The target is the cell division protein ZapA from the Bacteroidota/Chlorobiota group, with the sequence: MESNQNIKLTIAGRPYRMAVSREEEETVRKASEVLNKTIIEYSNSFEYKDSQDLFAMIALQSVANSIRLEDEKSYKDKELESKLLGIDTLLVSHIEKI

The starting binder is a nanobody (VHH), with the sequence: QLQLQESGPGLVKPSETLSLTCTVSGGSVTAKGYAWGWIRQPPGKGLEWIGHIVYNFGPYYNPSLENRVTISVDTSKNQFSLKLSSVTAADTAVYYCARGDISSSLEDPENFDYRGQGTLVTVSS

This is the structural model for those sequences.
């Protein structure tokens, strides 16, 4: 089932049209706002030859952040699994002592 | 204080090229986060976006005009310019140079935050 909406985002003065799900729309719009702010910040902080260089730096940072966040999620998921296993072990031992 | 001033010929013959320059004072055409644009208002009609340019990111033009439009920046003079080729009487209008935020939908002329006083260009024999 497709529940996509067609939206328009402006990035560095250029419009981009895309289809996004209704659940993703708010996130994608917020991402475009952050991207325009990041363009300004990086333009002020780094030397670059053209927009391709600037976008490459932004993309690298964004992908690195995504990898870091996924690694953090995996660690927290493993901690939860360990705690649940510990609770299960305690429950089994109580049943055996009855 | 940012100020924008249009300059160029007020009379252009049909089939020739309309050429306008915007001089920017109180700011820089290379300033980060801004686009530099041209809009026009034909007699008795609303504002029409022609196009805009973001320094280091290049121009974006109104698709109805893009075959005839060139917008460029001269950083040494702190100016940006419009060339509109092959003009007809339909190109007679008041032309404005303008500045807008790169995150704004600048295809809507009301979203430019600064605008020059405008210059009338008449296309006539």
């Amino acid at each position: 089932m497709e529940s996509n909406q067609n939206i328009k985002l402006t990035i560095a003065g250029r419009p981009y049209r895309m289809a996004v799900s209704r659940e993703e729309e708010e996130t994608v719009r917020k991402a475009s706002e952050v991207l325009n702010k990041t363009i300004i910040e990086y333009s002020n902080s780094f030397e670059y030859k053209d927009s391709q260089d600037l976008f490459a730096m932004i993309a690298l940072q964004s992908v690195a952040n995504s990898i870091r966040l996924e690694d953090e999620k995996s660690y927290k998921d493993k901690e939860l699994e360990s705690k649940l296993l510990g609770i299960d072990t305690l429950l089994v031992s109580h049943i055996e002592k009855i | 204080q940012l100020q924008l001033q249009e300059s160029g010929p007020g009379l252009v013959k049909p089939s020739e090229t309309l050429s306008l320059t915007c001089t920017v004072s109180g700011g820089s055409v290379t300033a980060k986060g801004y686009a530099w644009g041209w809009i026009r208002q034909p007699p008795g009609k609303g504002l029409e976006w022609i196009g805009h340019i973001v320094y280091n990111f290049g121009p974006y033009y109104n698709p109805s005009l893009e075959n005839r439009v060139t917008i460029s920046v001269d950083t040494s003079k702190n100016q940006f310019s419009l060339k509109l080729s092959s003009v007809t009487a339909a190109d007679t209008a008041v032309y404005y140079c303008a500045r807008g935020d790169i995150s704004s939908s600048l295809e809507d002329p009301e979203n430019f935050d600064y605008r020059g006083q405008g210059t009338l260009v008449t296309v006539s024999s």

Residues are numbered sequentially along each chain, without an antibody numbering scheme. The structures and binding effects described here are all model predictions, and experiments might show otherwise.

The site on ZapA has two parts. One consists of strands joined by a turn at Ala12 and Gly13, and carries the basic residues Lys8, Arg14 and Arg17. The other is largely helical, running from Asn36 to Phe55 with an intervening loop at Tyr48 to Asp50. In the starting complex, binder Phe57 in CDR2 spans the two, resting against target Ala12, Ile39, Ser51, Leu54 and Phe55. Binder His52 and the backbone of binder Ile102 form hydrogen bonds to the backbone of target Gly13. Each variant is made from, and compared with, the best design so far, called the incumbent.

The first substitution, N56K, replaces a CDR2 asparagine that lies against target Tyr48. With N56K, the binder is predicted to bind the target more tightly, and the variant becomes the incumbent. The lysine keeps the packing against Tyr48 and adds a hydrogen bond to that residue's backbone, while its own backbone bonds to that of target Ser51. These added links probably fasten CDR2 more securely to the target loop.

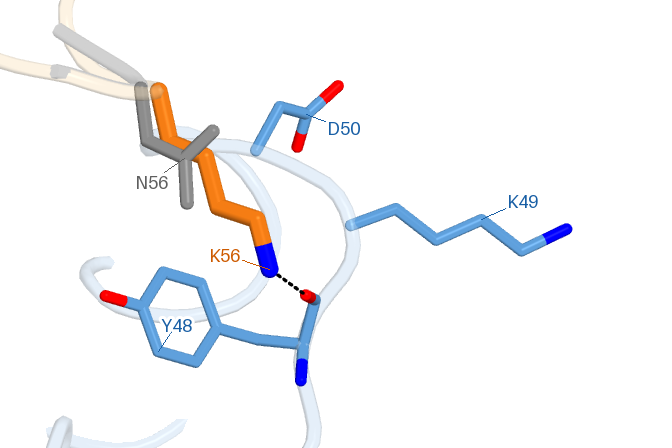
N56K, with the old side chain in gray, the new one in orange, and target Tyr48, Lys49 and Asp50 in blue. Only one of the repeated predictions is pictured each time, with dashes for its possible hydrogen bonds; only those that persist from model to model count as bonds in the text.

In CDR3, S104D puts an acid in place of a serine that only grazes target Thr10. Should S104D be made, recognition of the target is expected to continue essentially unaltered, so the incumbent stands. The aspartate is just as marginal a neighbour of Thr10. Binder Glu107 loses its salt bridge to target Lys8, apparently at little net cost.

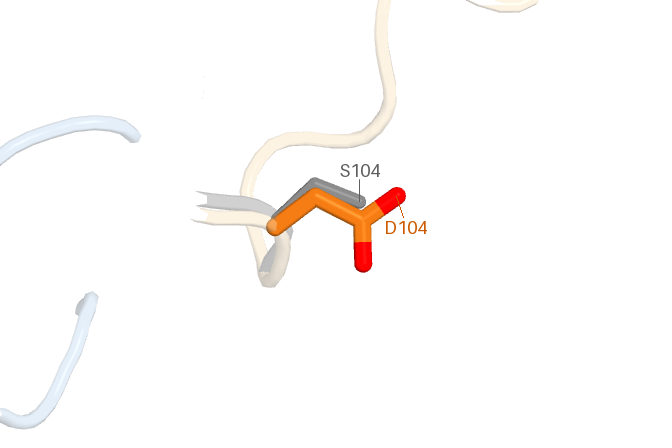
S104D, with no target residue near enough to be drawn.

K32W brings a large aromatic ring into CDR1, where the incumbent's lysine rests on target Ser43. The substitution leaves the binder's modelled hold on the target far looser, and it is discarded. Tryptophan packs against both Ser43 and Tyr48 of the target, so lost contact does not account for the result. The rigid indole may be too bulky to fit without straining the surrounding interface.

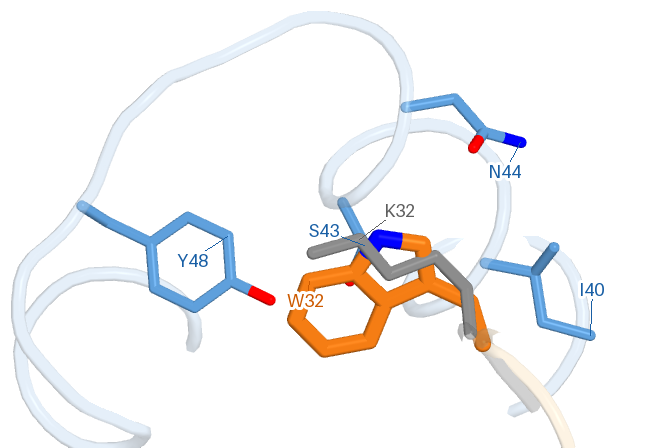
K32W beside target Ile40, Ser43, Asn44 and Tyr48.

S104H returns to the CDR3 serine at the fringe of target Thr10. With histidine here, the binder appears in the prediction to bind about as tightly as before, and serine is retained. The imidazole scarcely reaches Thr10, which suggests that this side chain lies mostly outside the interface.

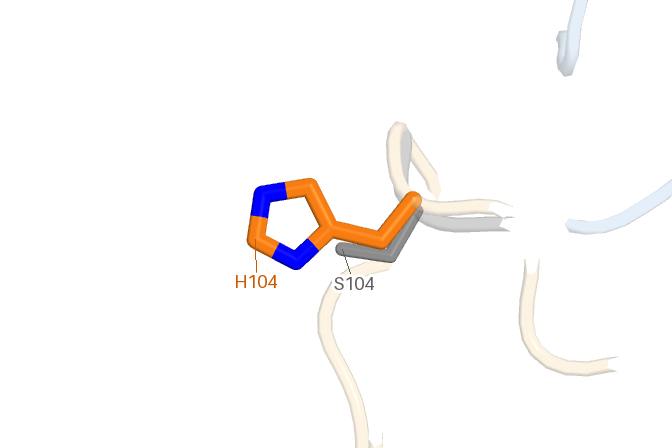
S104H, shown without target residues because none lies close enough.

K32Q exchanges the CDR1 lysine lying against target Ser43 for a neutral amide. Should this substitution be made, predicted recognition will stay much the same, and the incumbent is unchanged. Glutamine forms hydrogen bonds to target Ser43 and Tyr48 and packs against Ser43 and Asn44. Polar groups must give up water to pair with one another, which may be why the extra bonds bring no clear gain.

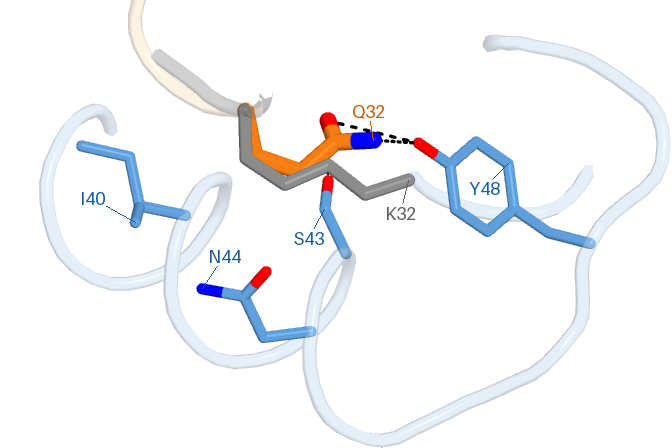
K32Q with target Ile40, Ser43, Asn44 and Tyr48.

K56G removes the side chain of the CDR2 lysine, a residue that packs against target Tyr48 and bonds to the backbones of Tyr48 and Ser51. It leaves the computed hold on the target looser, so the lysine stays. Glycine makes none of those interactions and only brushes Ser51. The loss of anchoring, perhaps with added flexibility in the binder loop, is the likely cause.

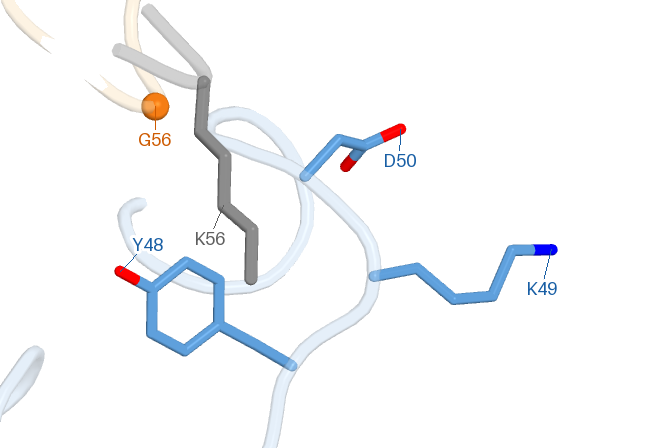
K56G next to target Tyr48, Lys49 and Asp50.

S103H enlarges a CDR3 serine that sits against target Asn36. With S103H, the binder is predicted to bind less tightly, and the variant is set aside. Histidine still meets Asn36 and also reaches target Glu33. The broader contact evidently does not help, possibly because a ring is awkward to accommodate so near the helix.

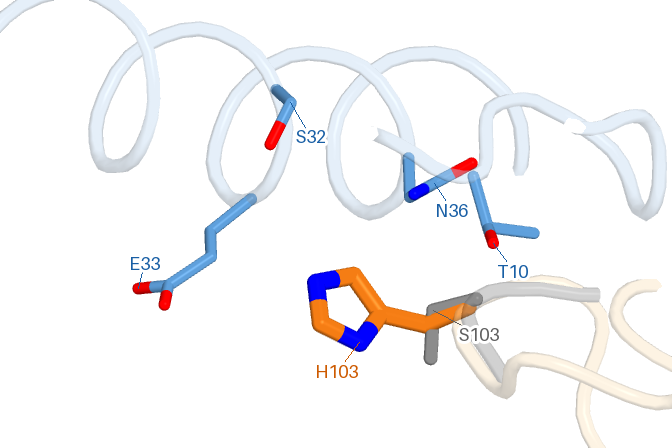
S103H among target Thr10, Ser32, Glu33 and Asn36.

G33V adds a branched side chain to a CDR1 glycine that makes only glancing contact with target Ile40. Should G33V be made, recognition is expected to deteriorate, so glycine is kept. Valine packs against Ile40, and binder Ile102 now does so too. Such hydrophobic contacts would ordinarily be favorable and do not explain the outcome. The loop may depend on a backbone conformation that glycine adopts more easily.

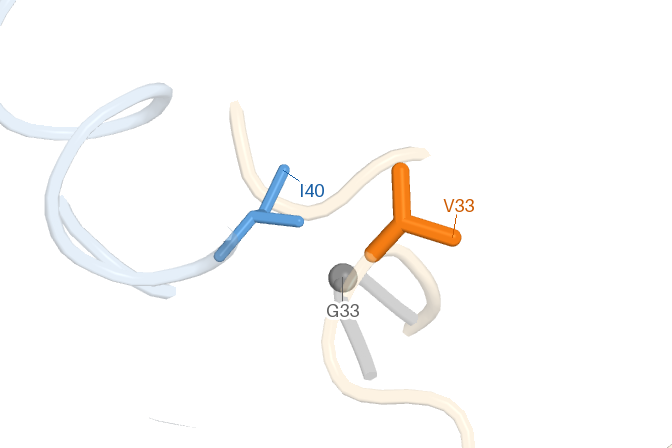
G33V alongside target Ile40.

Y60E replaces a CDR2 tyrosine that leans on target Pro15. It leaves the predicted hold about as it was and is not carried forward. Glutamate gives up the proline contact and instead lies along target Arg14, forming a salt bridge with it. An aromatic contact seems to have been traded for an ionic one of similar worth.

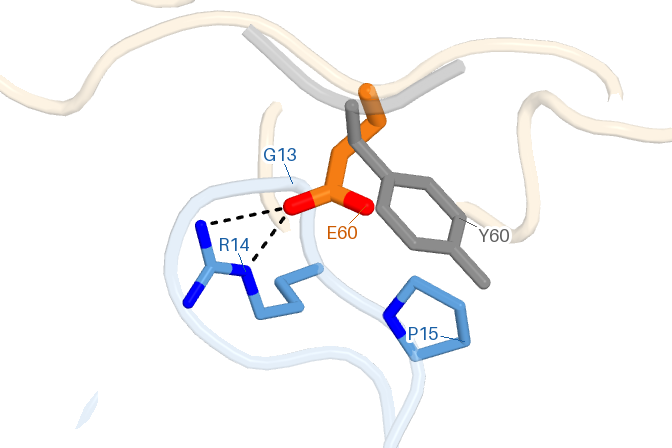
Y60E near target Gly13, Arg14 and Pro15.

S103G strips the side chain from the CDR3 serine that contacts target Asn36. With glycine here, the modelled binder binds about as tightly as the incumbent, which remains in place. Glycine only skims target Thr10 and Asn36, and the salt bridge from binder Glu107 to target Lys8 is lost. The serine's packing thus seems to contribute little, and that bridge again appears dispensable in this background.

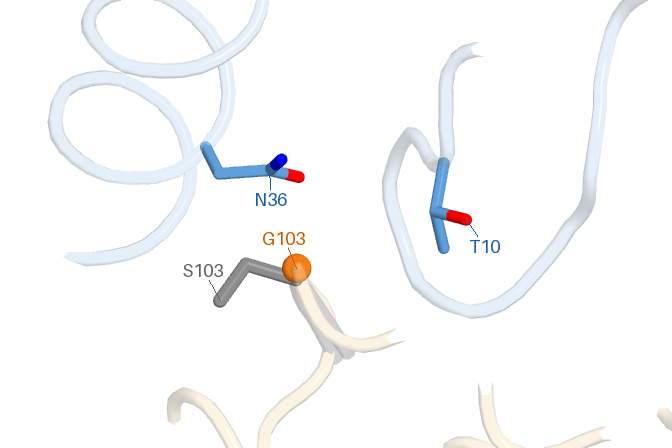
S103G with target Thr10 and Asn36.

S103L puts a branched hydrocarbon in place of the same serine, next to target Asn36. Should S103L be made, computed recognition will deteriorate sharply, and the variant is rejected. Leucine maintains contact with Asn36, but binder Ser105 loses its hydrogen bond to target Lys8. Together with the histidine and glycine variants, this suggests that position 103 has room only for a small residue. Leucine may be especially costly because it sets a nonpolar group against an amide while disturbing the neighbouring part of CDR3.

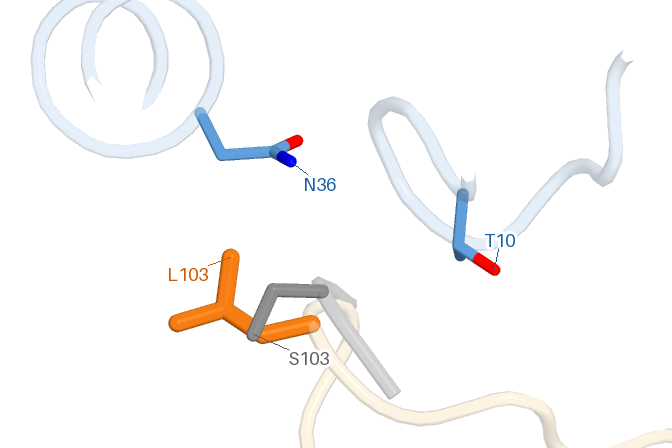
S103L beside target Thr10 and Asn36.

S105D alters the CDR3 serine that is hydrogen bonded to target Lys8. The substitution leaves the binder's predicted hold tighter, and it joins N56K in the incumbent. Aspartate packs against Lys8 and forms a salt bridge with it, while binder Glu107 gains a salt bridge to target Arg17. Negative charge probably complements these basic strands, provided it is well placed, since the same residue at position 104 finds no charged partner.

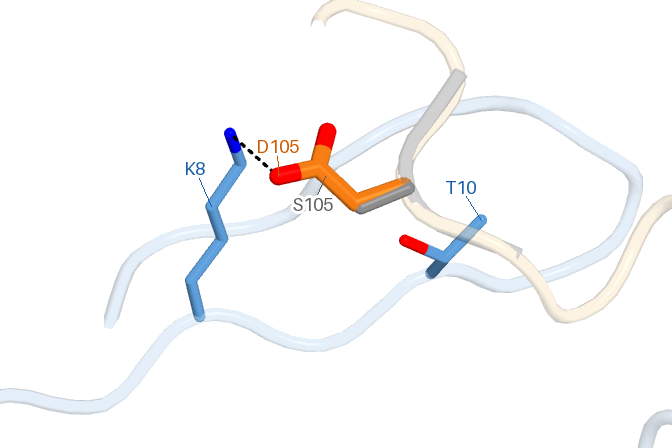
S105D with target Lys8 and Thr10.

K32A shortens the CDR1 lysine that rests on target Ser43 to a methyl group. With K32A, the binder is predicted to bind more tightly, and the substitution is carried forward with N56K and S105D. Alanine packs against target Ile40 in place of Ser43. A compact nonpolar group appears to suit this face of the helix, a reading consistent with the heavy penalty for tryptophan. Removal of the positive charge is unlikely to be the whole explanation, because glutamine also removes it without benefit.

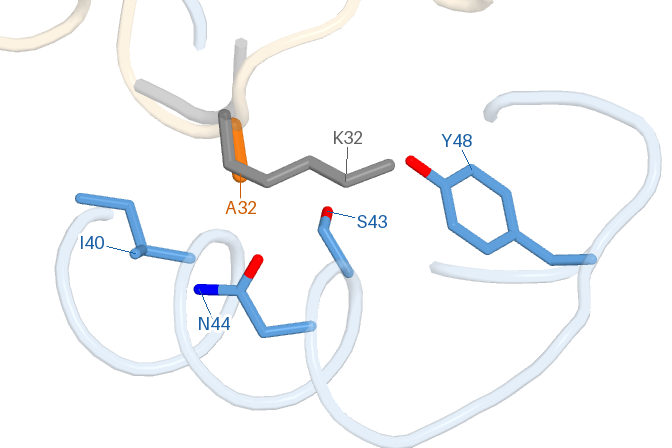
K32A among target Ile40, Ser43, Asn44 and Tyr48.

K56G is now made in the updated incumbent, whose lysine still packs against target Tyr48 and bonds to the backbones of Tyr48 and Ser51. Should it be made here, recognition is again expected to deteriorate, and the lysine is retained. Glycine has only faint contact with target Asp50 and Ser51. The contribution of binder Lys56 therefore seems to persist alongside the changes in CDR1 and CDR3.

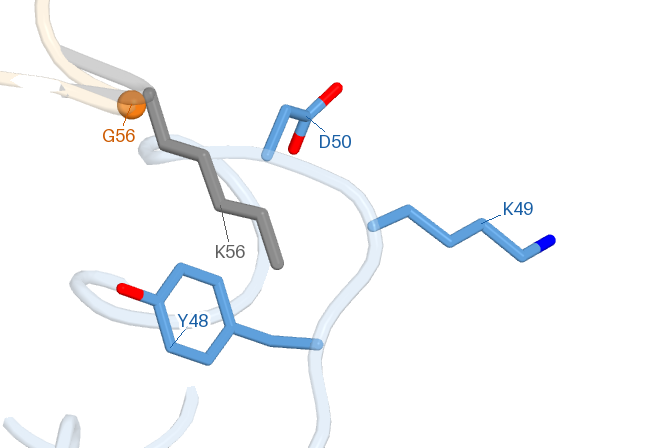
K56G with target Tyr48, Lys49 and Asp50.

E107Y replaces a CDR3 glutamate that forms salt bridges with target Lys8 and Arg17 and lies against target Pro15. It leaves the modelled hold looser, so glutamate stays. Tyrosine preserves the proline contact but neither bridge, and binder Tyr60 shifts its packing from target Pro15 to Gly13. Because earlier variants lose the Lys8 bridge without penalty, the cost may lie in losing the Arg17 bridge as well, in removing the charge altogether, or in the shift of Tyr60.

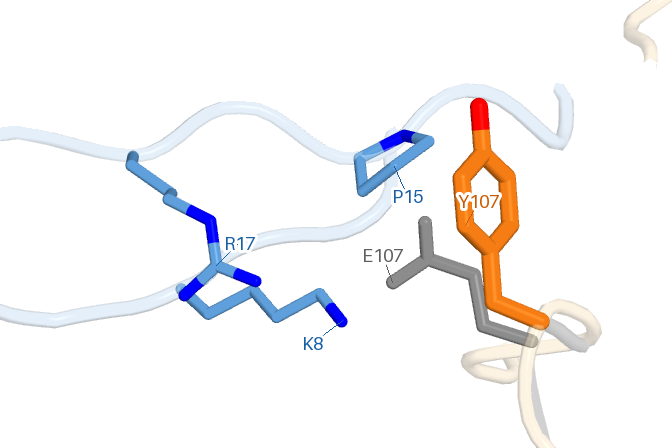
E107Y near target Lys8, Pro15 and Arg17.

S104I places a hydrophobic residue at the CDR3 serine that lightly brushes target Thr10. With S104I, the binder is computed to bind about as tightly as before, and the incumbent stands. Isoleucine engages Thr10 no more than serine does. Acidic, aromatic and aliphatic replacements thus behave alike, as would be expected of a peripheral position.

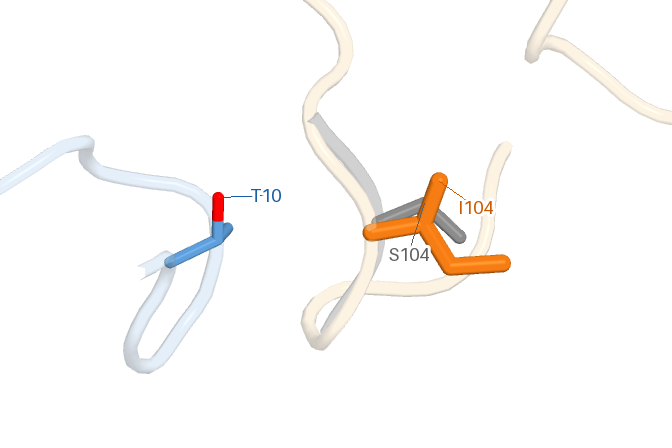
S104I beside target Thr10.

The best design of the series combines K32A, N56K and S105D. It is predicted to bind far better than the starting nanobody, and its interface is modelled with confidence.

Its sequence is: QLQLQESGPGLVKPSETLSLTCTVSGGSVTAAGYAWGWIRQPPGKGLEWIGHIVYKFGPYYNPSLENRVTISVDTSKNQFSLKLSSVTAADTAVYYCARGDISSDLEDPENFDYRGQGTLVTVSS

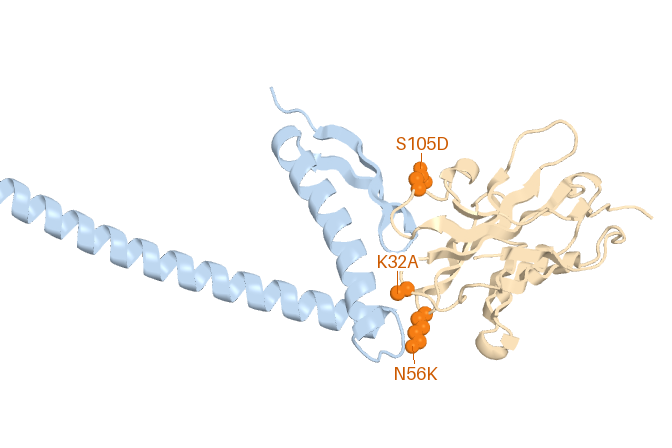
The whole final complex, with the target in pale blue, the binder in pale orange, and the side chains that differ from the start as orange spheres.

Against this site, the predictions favor a binder that combines a hydrophobic centre with backbone hydrogen bonds and well-placed acids. Binder Phe57 occupies the largely nonpolar patch around target Ala12, Ile39, Leu54 and Phe55, while binder His52 and Ile102 hold the turn at target Gly13. None of these is varied, so their importance is inferred from the structure alone. Around them, the favored binder residues are a lysine at 56 to engage the target's Tyr48 loop, a small nonpolar residue at 32 against target Ile40, and acids at 105 and 107 facing target Lys8 and Arg17. Binder position 104 tolerates every replacement tried, and position 60 accepts either tyrosine or glutamate.

The predictions disfavor bulk where the binder meets the target helix, as with tryptophan at 32, valine for glycine at 33, and histidine or leucine at 103. They also disfavor removing the side chain at 56 or replacing the acid at 107 with tyrosine. Additional contact is not in itself a sign of improvement, and along the helix the modelled interface is best served by small side chains.